Engineer: The target is a DUF3304 domain-containing protein from Pseudomonadota.

Target sequence: MSKQIQSTKDWLLACLIGFALAACSWDETVAVSYGAYNHTDESIVSIVINGEGGILNASAHGEGGGVCCVVLPKRWRQGLMATIKWQEDDIPIFNPDGTRQFIDGVPATKESPWKERTVEVPKYEGELGTFFIHIFPGDEVKVLVHKYAAGYEGHPFPHPDSDKSPKGK

Starting minibinder: NALIEFLKELLDLLEEFRKNPVDVKEGLEKILEVYEKYIESSEWIKRQLKIVEKAGITDEQSFENLINHLEFVADRKLTKILEEQ

Predicted complex (target, then binder):
């Protein structure tokens, strides 16, 4: 009786250890292209992905991005997150009388605060496409890994520039 | 004004890269030389250099993205300065 109970506990522990080791070996990564879509009325002059990623910018109601690269796990996993930090255009400085402040003949500005969101990366599978970032009014951020640009098949968000969205969809 | 001179010199360099492509190392060195010339003149320039340093430029694709970014930021900054003068 007690030997079978302890043997069962040993098998359960061995299974748990084996499962943990398999999870630890799940580290293979791939570099993918990235892009951003700005759905706000403010120009975004800098976007940083996971503290390591590339340089992005996007005009108000526009897109930006590069070809390479953001590093993602080759296989998606539950709870995969991305941290997006971004900075809007500099803030103009005004004198107390409401006129624009100038320093050395140029308009004075101060740095906008950095904004940050950590969001879930939706499931992706098969051949990876591009890592897309959508920034919406109210500091809402959505990300996805998808083959096609905004406005094309299967991309769940519209292009922020209405002139580039396909008519009828 | 040193900020205006920086912006014009940087934009001129980036336009030259589009006309006469250079390798990544040479191009990055030329960009950094423009920054070094003006870096003590403006906190804005210092801030932009930090962004370039964090970009991790290692290949032609990331270098092309850097060029596009710098053109965007510099042209936008210069345009706003000139409109408000």
């Amino acid at each position: 009786m007690s030997k079978q109970i302890q043997s069962t506990k040993d098998w359960l522990l061995a299974c748990l250890i084996g499962f943990a080791l398999a999870a630890c070996s799940w580290d293979e990564t791939v570099a993918v292209s990235y892009g951003a879509y700005n759905h706000t009325d403010e120009s975004i002059v800098s976007i940083v992905i996971n503290g390591e990623g590339g340089i992005l910018n996007a005009s108000a109601h526009g897109e930006g991005g590069g070809v390479c690269c953001v590093v993602l796990p080759k296989r998606w996993r539950q709870g995969l997150m991305a941290t997006i930090k971004w900075q809007e255009d500099d803030i103009p400085i005004f004198n107390p009388d409401g006129t624009r402040q100038f320093i050395d003949g140029v308009p004075a500005t101060k740095e906008s605060p950095w904004k940050e969101r950590t969001v879930e990366v939706p499931k992706y599978e098969g051949e990876l496409g591009t890592f897309f970032i959508h920034i919406f009014p109210g500091d809402e951020v959505k990300v996805l890994v998808h083959k096609y640009a905004a406005g094309y098949e299967g991309h769940p968000f519209p292009h922020p520039d209405s002139d580039k969205s396909p008519k009828g969809k | 004004n040193a900020l205006i001179e920086f912006l014009k010199e940087l934009l001129d360099l980036l336009e030259e890269f589009r006309k006469n492509p250079v390798d990544v190392k040479e191009g990055l060195e030329k960009i950094l030389e423009v920054y070094e010339k003006y870096i003590e003149s403006s906190e804005w320039i210092k801030r932009q250099l930090k962004i370039v340093e964090k970009a991790g430029i290692t290949d032609e694709q990331s270098f092309e993205n850097l060029i596009n970014h710098l053109e965007f930021v510099a042209d936008r900054k210069l345009t706003k300065i000139l409109e408000e003068q």

Analyst: Every structure and outcome here is a computed prediction, not a laboratory measurement.

Engineer: Is mutating the binder's Asn1 to Gln, Ile51 to Val, Phe72 to Leu and Glu84 to Asp a gain or a loss?

Analyst: A large predicted loss, with no reliable pose. On helix 4, Phe72 rests against target Val45, Asn57 and Ser59, and Glu84 forms a salt bridge with target Arg100. Shorter replacements may not reach them. The starting design remains the template.

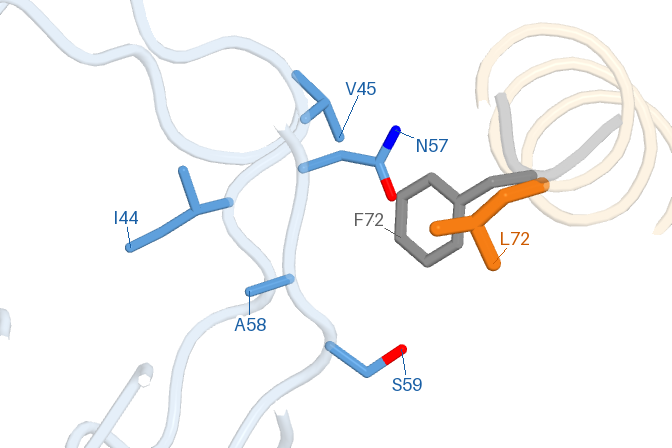
Phe72 to Leu, overlaid on the earlier pose near target Val45, Asn57 and Ser59, with the old side chain gray, the new orange and target residues blue. The close-ups each come from a single predicted structure, whose polar contacts are dashed; the discussion ignores those that don't recur across predictions.

Engineer: After Trp44 to Lys, Phe72 to Asn and Arg76 to Ser, does it bind more or less avidly?

Analyst: Less avidly, the model suggests, and the pose is uncertain. Asparagine lacks Phe72's broad ring, and serine cannot reproduce Arg76's salt bridge with target Asp89. Either could matter.

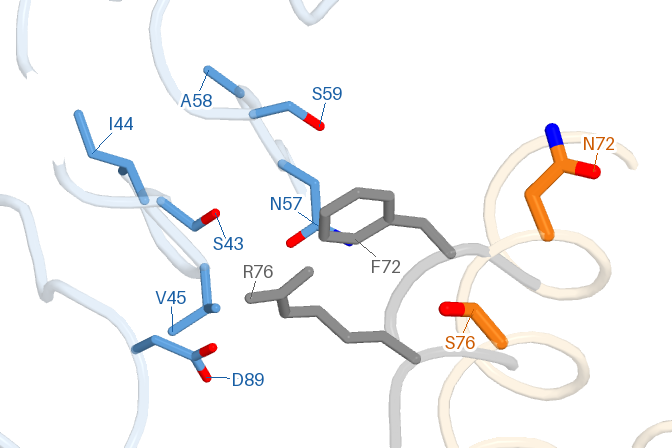
Phe72 to Asn and Arg76 to Ser near target Ser43, Asn57 and Asp89.

Engineer: Do Asn1 to Ser, Ile51 to Lys, Asp75 to Lys and Arg76 to His strengthen binding?

Analyst: Yes, stronger binding is predicted, making this the template. On helix 3, Ile51 only grazed target Ile55, whereas the longer, polar Lys51 hydrogen-bonds to target Ser46 and Gln87, which may help. His76 trades the salt bridge to target Asp89 for a hydrogen bond. Ser1 loosens the N-terminal contacts, and Lys75 has no lasting partner.

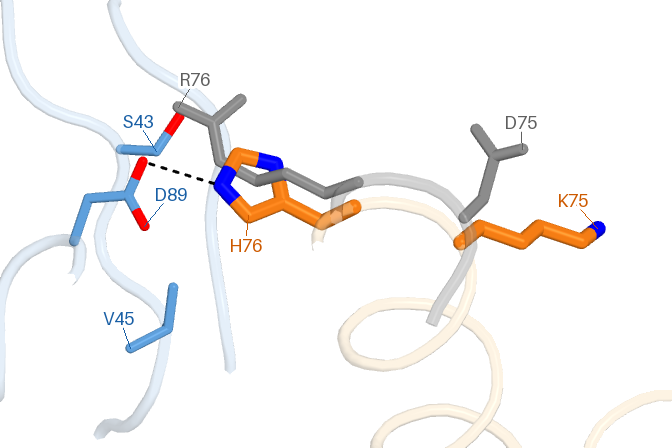
Arg76 to His and Asp75 to Lys near target Ser43, Val45 and Asp89.

Engineer: Rate Lys19 to Glu, Gln61 to Glu and Asn65 to Asp.

Analyst: Beneficial, by prediction, so this becomes the template. On helix 4, Asp65 keeps the hydrogen bonds to target Tyr34 and the Cys68 backbone, adding the Val67 backbone. A carboxylate accepts bonds well from backbone NH groups, a plausible explanation. Glu61 shifts from target Cys68 to Val67, while Glu19 stays off the interface.

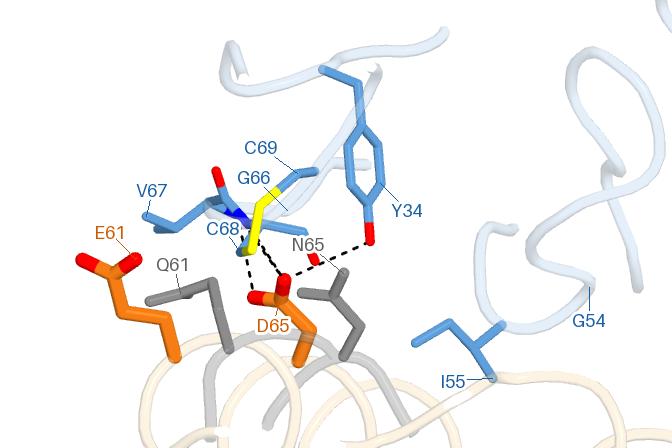
Asn65 to Asp and Gln61 to Glu near target Tyr34, Val67 and Cys68.

Engineer: Do Ser1 to Thr, Asp59 to Thr and Gln85 to Ser do anything to binding?

Analyst: Yes, they sharply weaken it in the model. Thr1 gains packing on target Gly105 and Val106, but the shorter Ser85 loses the C-terminal hydrogen bond to Gly105's backbone. Loop residue 59 stops brushing target Cys68, and binder Asp65 loses its bond to target Val67. These shifts don't readily explain so large a drop.

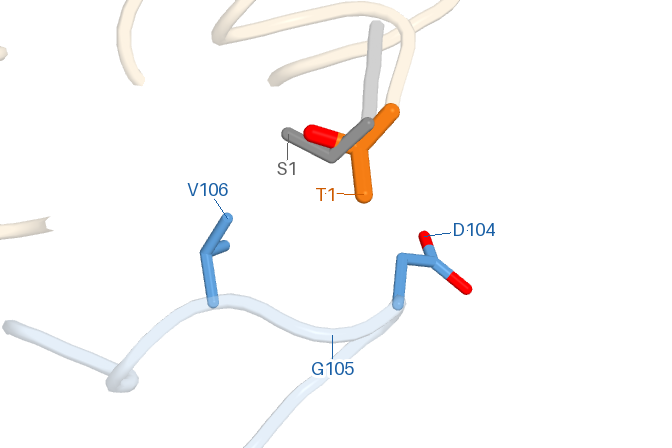
Ser1 to Thr near target Asp104, Gly105 and Val106.

Engineer: Should I prioritize Leu3 to Phe, Lys51 to Ala, Lys77 to Arg and Glu84 to Pro?

Analyst: No, predicted binding falls steeply, leaving no dependable pose. Alanine cannot make Lys51's hydrogen bond to target Gln87. Proline removes the charge facing target Arg100 and may distort the end of helix 4.

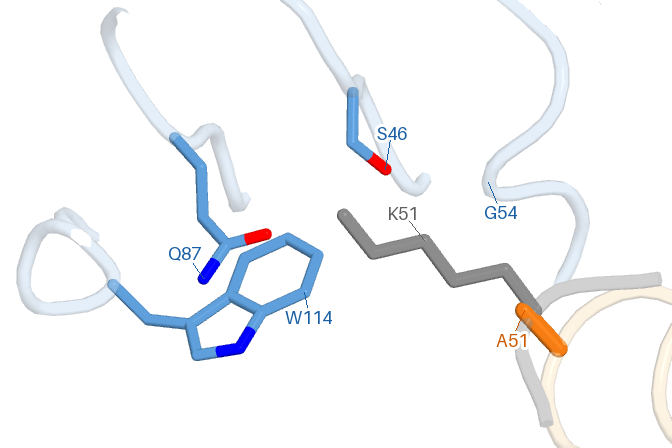
Lys51 to Ala, overlaid on the earlier pose near target Ser46 and Gln87.

Engineer: Are His76 to Arg, Lys80 to Arg and Glu84 to Asn a gain or a loss?

Analyst: A large computed loss. Arg76 regains a salt bridge to target Asp89, but Arg80 loses the one lysine made there. Neutral Asn84 hydrogen-bonds to target Arg100 without pairing charges. The new bridge apparently cannot compensate.

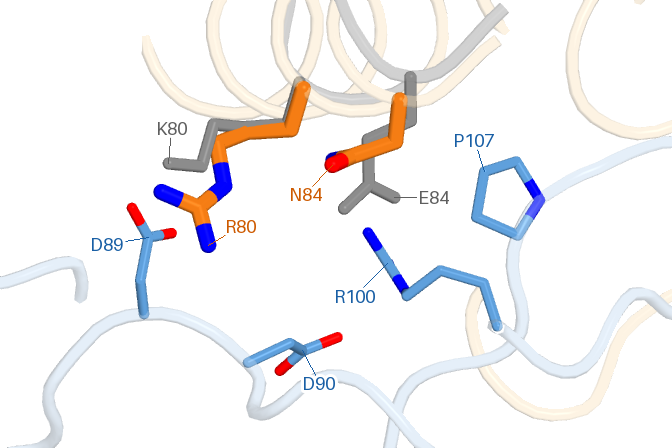
Glu84 to Asn and Lys80 to Arg near target Asp89 and Arg100.

Engineer: After Tyr35 to Phe, Ile39 to Lys and Gln48 to Asn, is binding more or less avid?

Analyst: More avid in the prediction, and this is the new template. These positions, on helices 2 and 3, have no stable target contact before or after, so any effect is presumably indirect. Binder Lys51 switches from target Gln87 to the Val45 backbone, and binder Phe72 gains packing on target Ser59. Binder Trp44 and Gln85 lose their hydrogen bonds to the target.

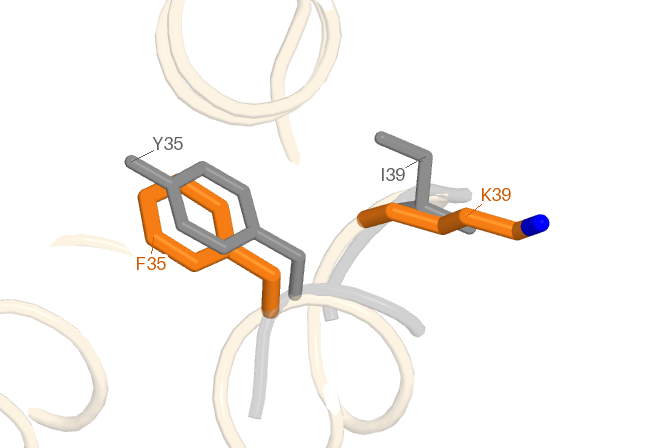
Tyr35 to Phe and Ile39 to Lys, with no target residue close enough to draw.

Engineer: Do Ser1 to Asn, Leu66 to Ile and Glu84 to Asn bring stronger binding?

Analyst: No, modelled binding weakens. Asn1 recovers a hydrogen bond to target Asp104's backbone, and Ile66 still packs against target Ile55. However, Asn84 again gives up the salt bridge to target Arg100, and binder Asp65 releases target Tyr34, possibly outweighing that gain.

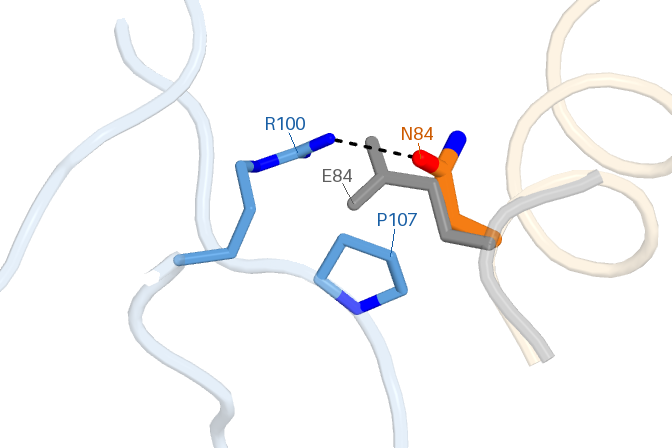
Glu84 to Asn near target Arg100 and Pro107.

Engineer: Rate His69 to Gln, Ile81 to Asn and Glu84 to Tyr.

Analyst: Very harmful, the model predicts, with no trustworthy pose. All lie on helix 4. His69 packs against target Ile55 and hydrogen-bonds to Asn57, and glutamine may not do both. Polar Asn81 seems ill suited to replace isoleucine against nonpolar target Val106 and Pro107.

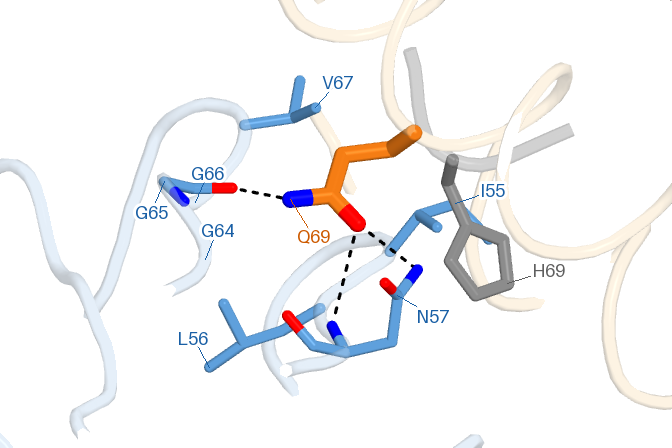
His69 to Gln near target Ile55 and Asn57.

Engineer: Do Arg47 to Ser, Ala55 to Gln, Ile57 to Val and His76 to Leu affect binding at all?

Analyst: Yes, predicted binding is much weaker. On helix 3, Ser47 hydrogen-bonds to target Glu111 but forfeits the salt bridge to Asp90. Gln55 loses alanine's packing on target Ile55, perhaps through bulk. Leu76 touches target Asp89 but cannot hydrogen-bond to it.

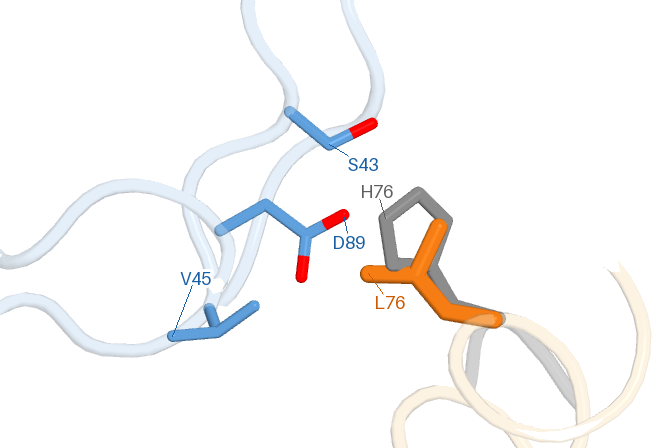
His76 to Leu near target Ser43 and Asp89.

Engineer: Should I prioritize Lys51 to Tyr, His76 to Ser and Glu84 to Tyr?

Analyst: No, expected binding drops heavily. Tyr51 bonds to target Ser46 instead of the Val45 backbone, and Tyr84 adds packing on target Phe102. But the salt bridge to target Arg100 goes, little Ser76 scarcely reaches target Asp89, and binder Asp65 loses target Tyr34. Aromatic packing seems a poor substitute.

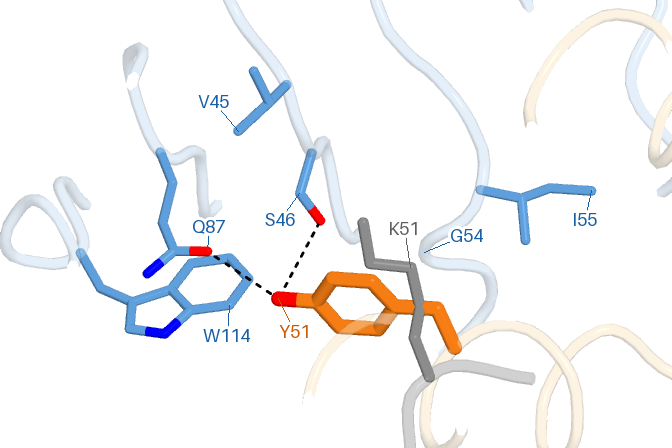
Lys51 to Tyr near target Val45, Ser46 and Ile55.

Engineer: Are Lys51 to Arg, Lys77 to His and Glu84 to Ala a gain or a loss?

Analyst: A predicted loss. Arg51 reaches target Gln87 but leaves Val45, Gly54 and Ile55. Shorter, mostly neutral His77 loses lysine's salt bridge to target Asp90 and hydrogen bond to Thr109. Ala84 keeps target Pro107 but loses Arg100. The missing charge pairs may be responsible.

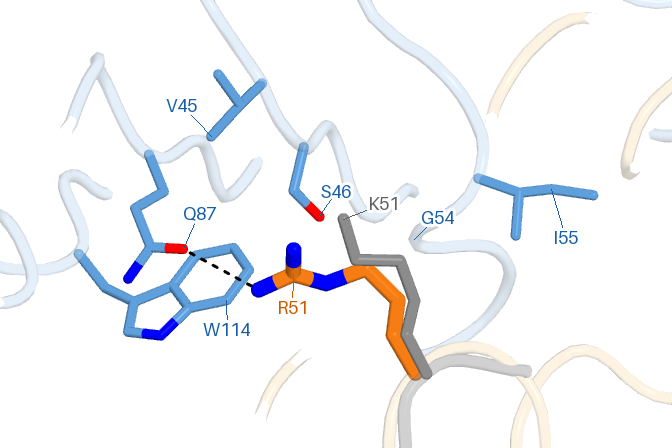
Lys51 to Arg near target Val45, Ile55 and Gln87.

Engineer: After Arg47 to Lys, Asp65 to Ala, His76 to Met and Lys80 to Leu, is binding more or less avid?

Analyst: Far less avid, by prediction, and no pose is convincing. Ala65 cannot make aspartate's hydrogen bonds, while Met76 and Leu80 would leave target Asp89 facing nonpolar groups, which is probably costly.

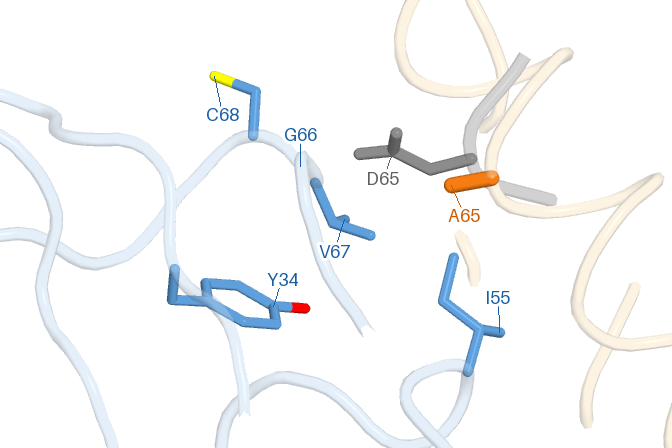
Asp65 to Ala near target Tyr34, Val67 and Cys68.

Engineer: Do Ser1 to Val, Leu66 to Trp, Phe72 to Leu and Glu84 to Tyr strengthen binding?

Analyst: No, computed binding weakens greatly and the pose moves. Val1 bonds to target Asp104 through its backbone, but Trp66 leaves target Ile55, Leu72 leaves target Asn57 and Ser59, and Tyr84 cannot pair charges with target Arg100. Altered side-chain sizes may unseat helix 4.

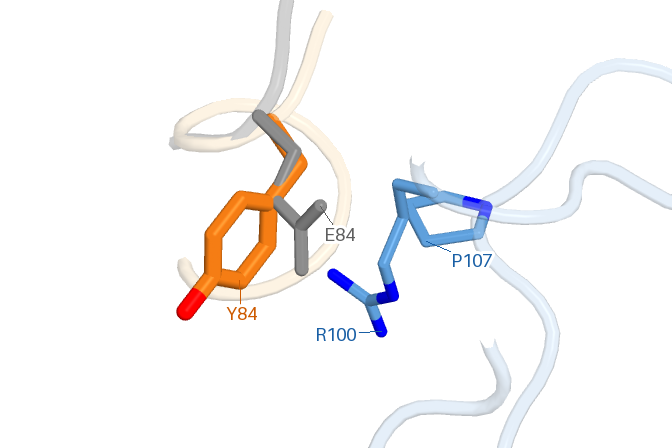
Glu84 to Tyr near target Arg100 and Pro107.

Engineer: Which candidate is best overall?

Analyst: The template that gained Phe35, Lys39 and Asn48. It also carries Ser1, Glu19, Lys51, Glu61, Asp65, Lys75 and His76, and is predicted to bind far better than the start, with a confident interface.

Its sequence: SALIEFLKELLDLLEEFRENPVDVKEGLEKILEVFEKYKESSEWIKRNLKKVEKAGITDEESFEDLINHLEFVAKHKLTKILEEQ

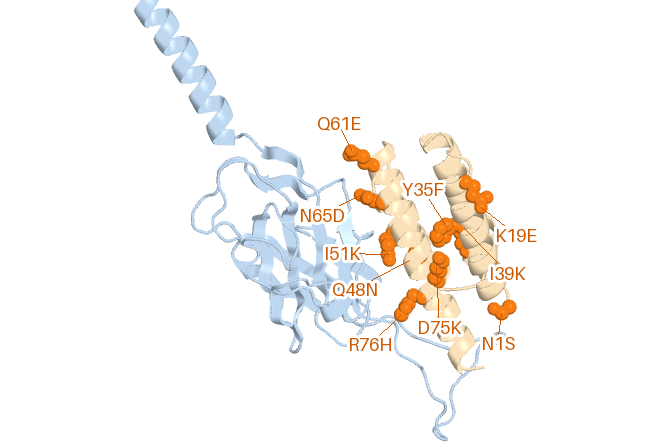
The final complex, target pale blue and binder pale orange, with side chains that differ from the start as orange spheres.

Engineer: What does this target want from a binder?

Analyst: The predictions favor helix 4 as the main contact, supported by helix 3. Target Asp89 suits the binder's polar His76 and positive Lys80, target Asp90 suits Arg47 and Lys77, and target Arg100 suits negative Glu84. Binder Asp65 offers hydrogen-bond acceptors to target Tyr34 and the Val67 and Cys68 backbone, while Lys51 offers a donor to target Val45's backbone.

For packing, they favor binder Ala55, Leu66 and His69 around target Ile55, aromatic Phe72 against target Asn57 and Ser59, and nonpolar Ile4 and Ile81 against target Val106.

They disfavor replacing Glu84, shrinking Phe72 and putting nonpolar groups against target Asp89. Since mutations always came in groups, each single-position preference remains an inference.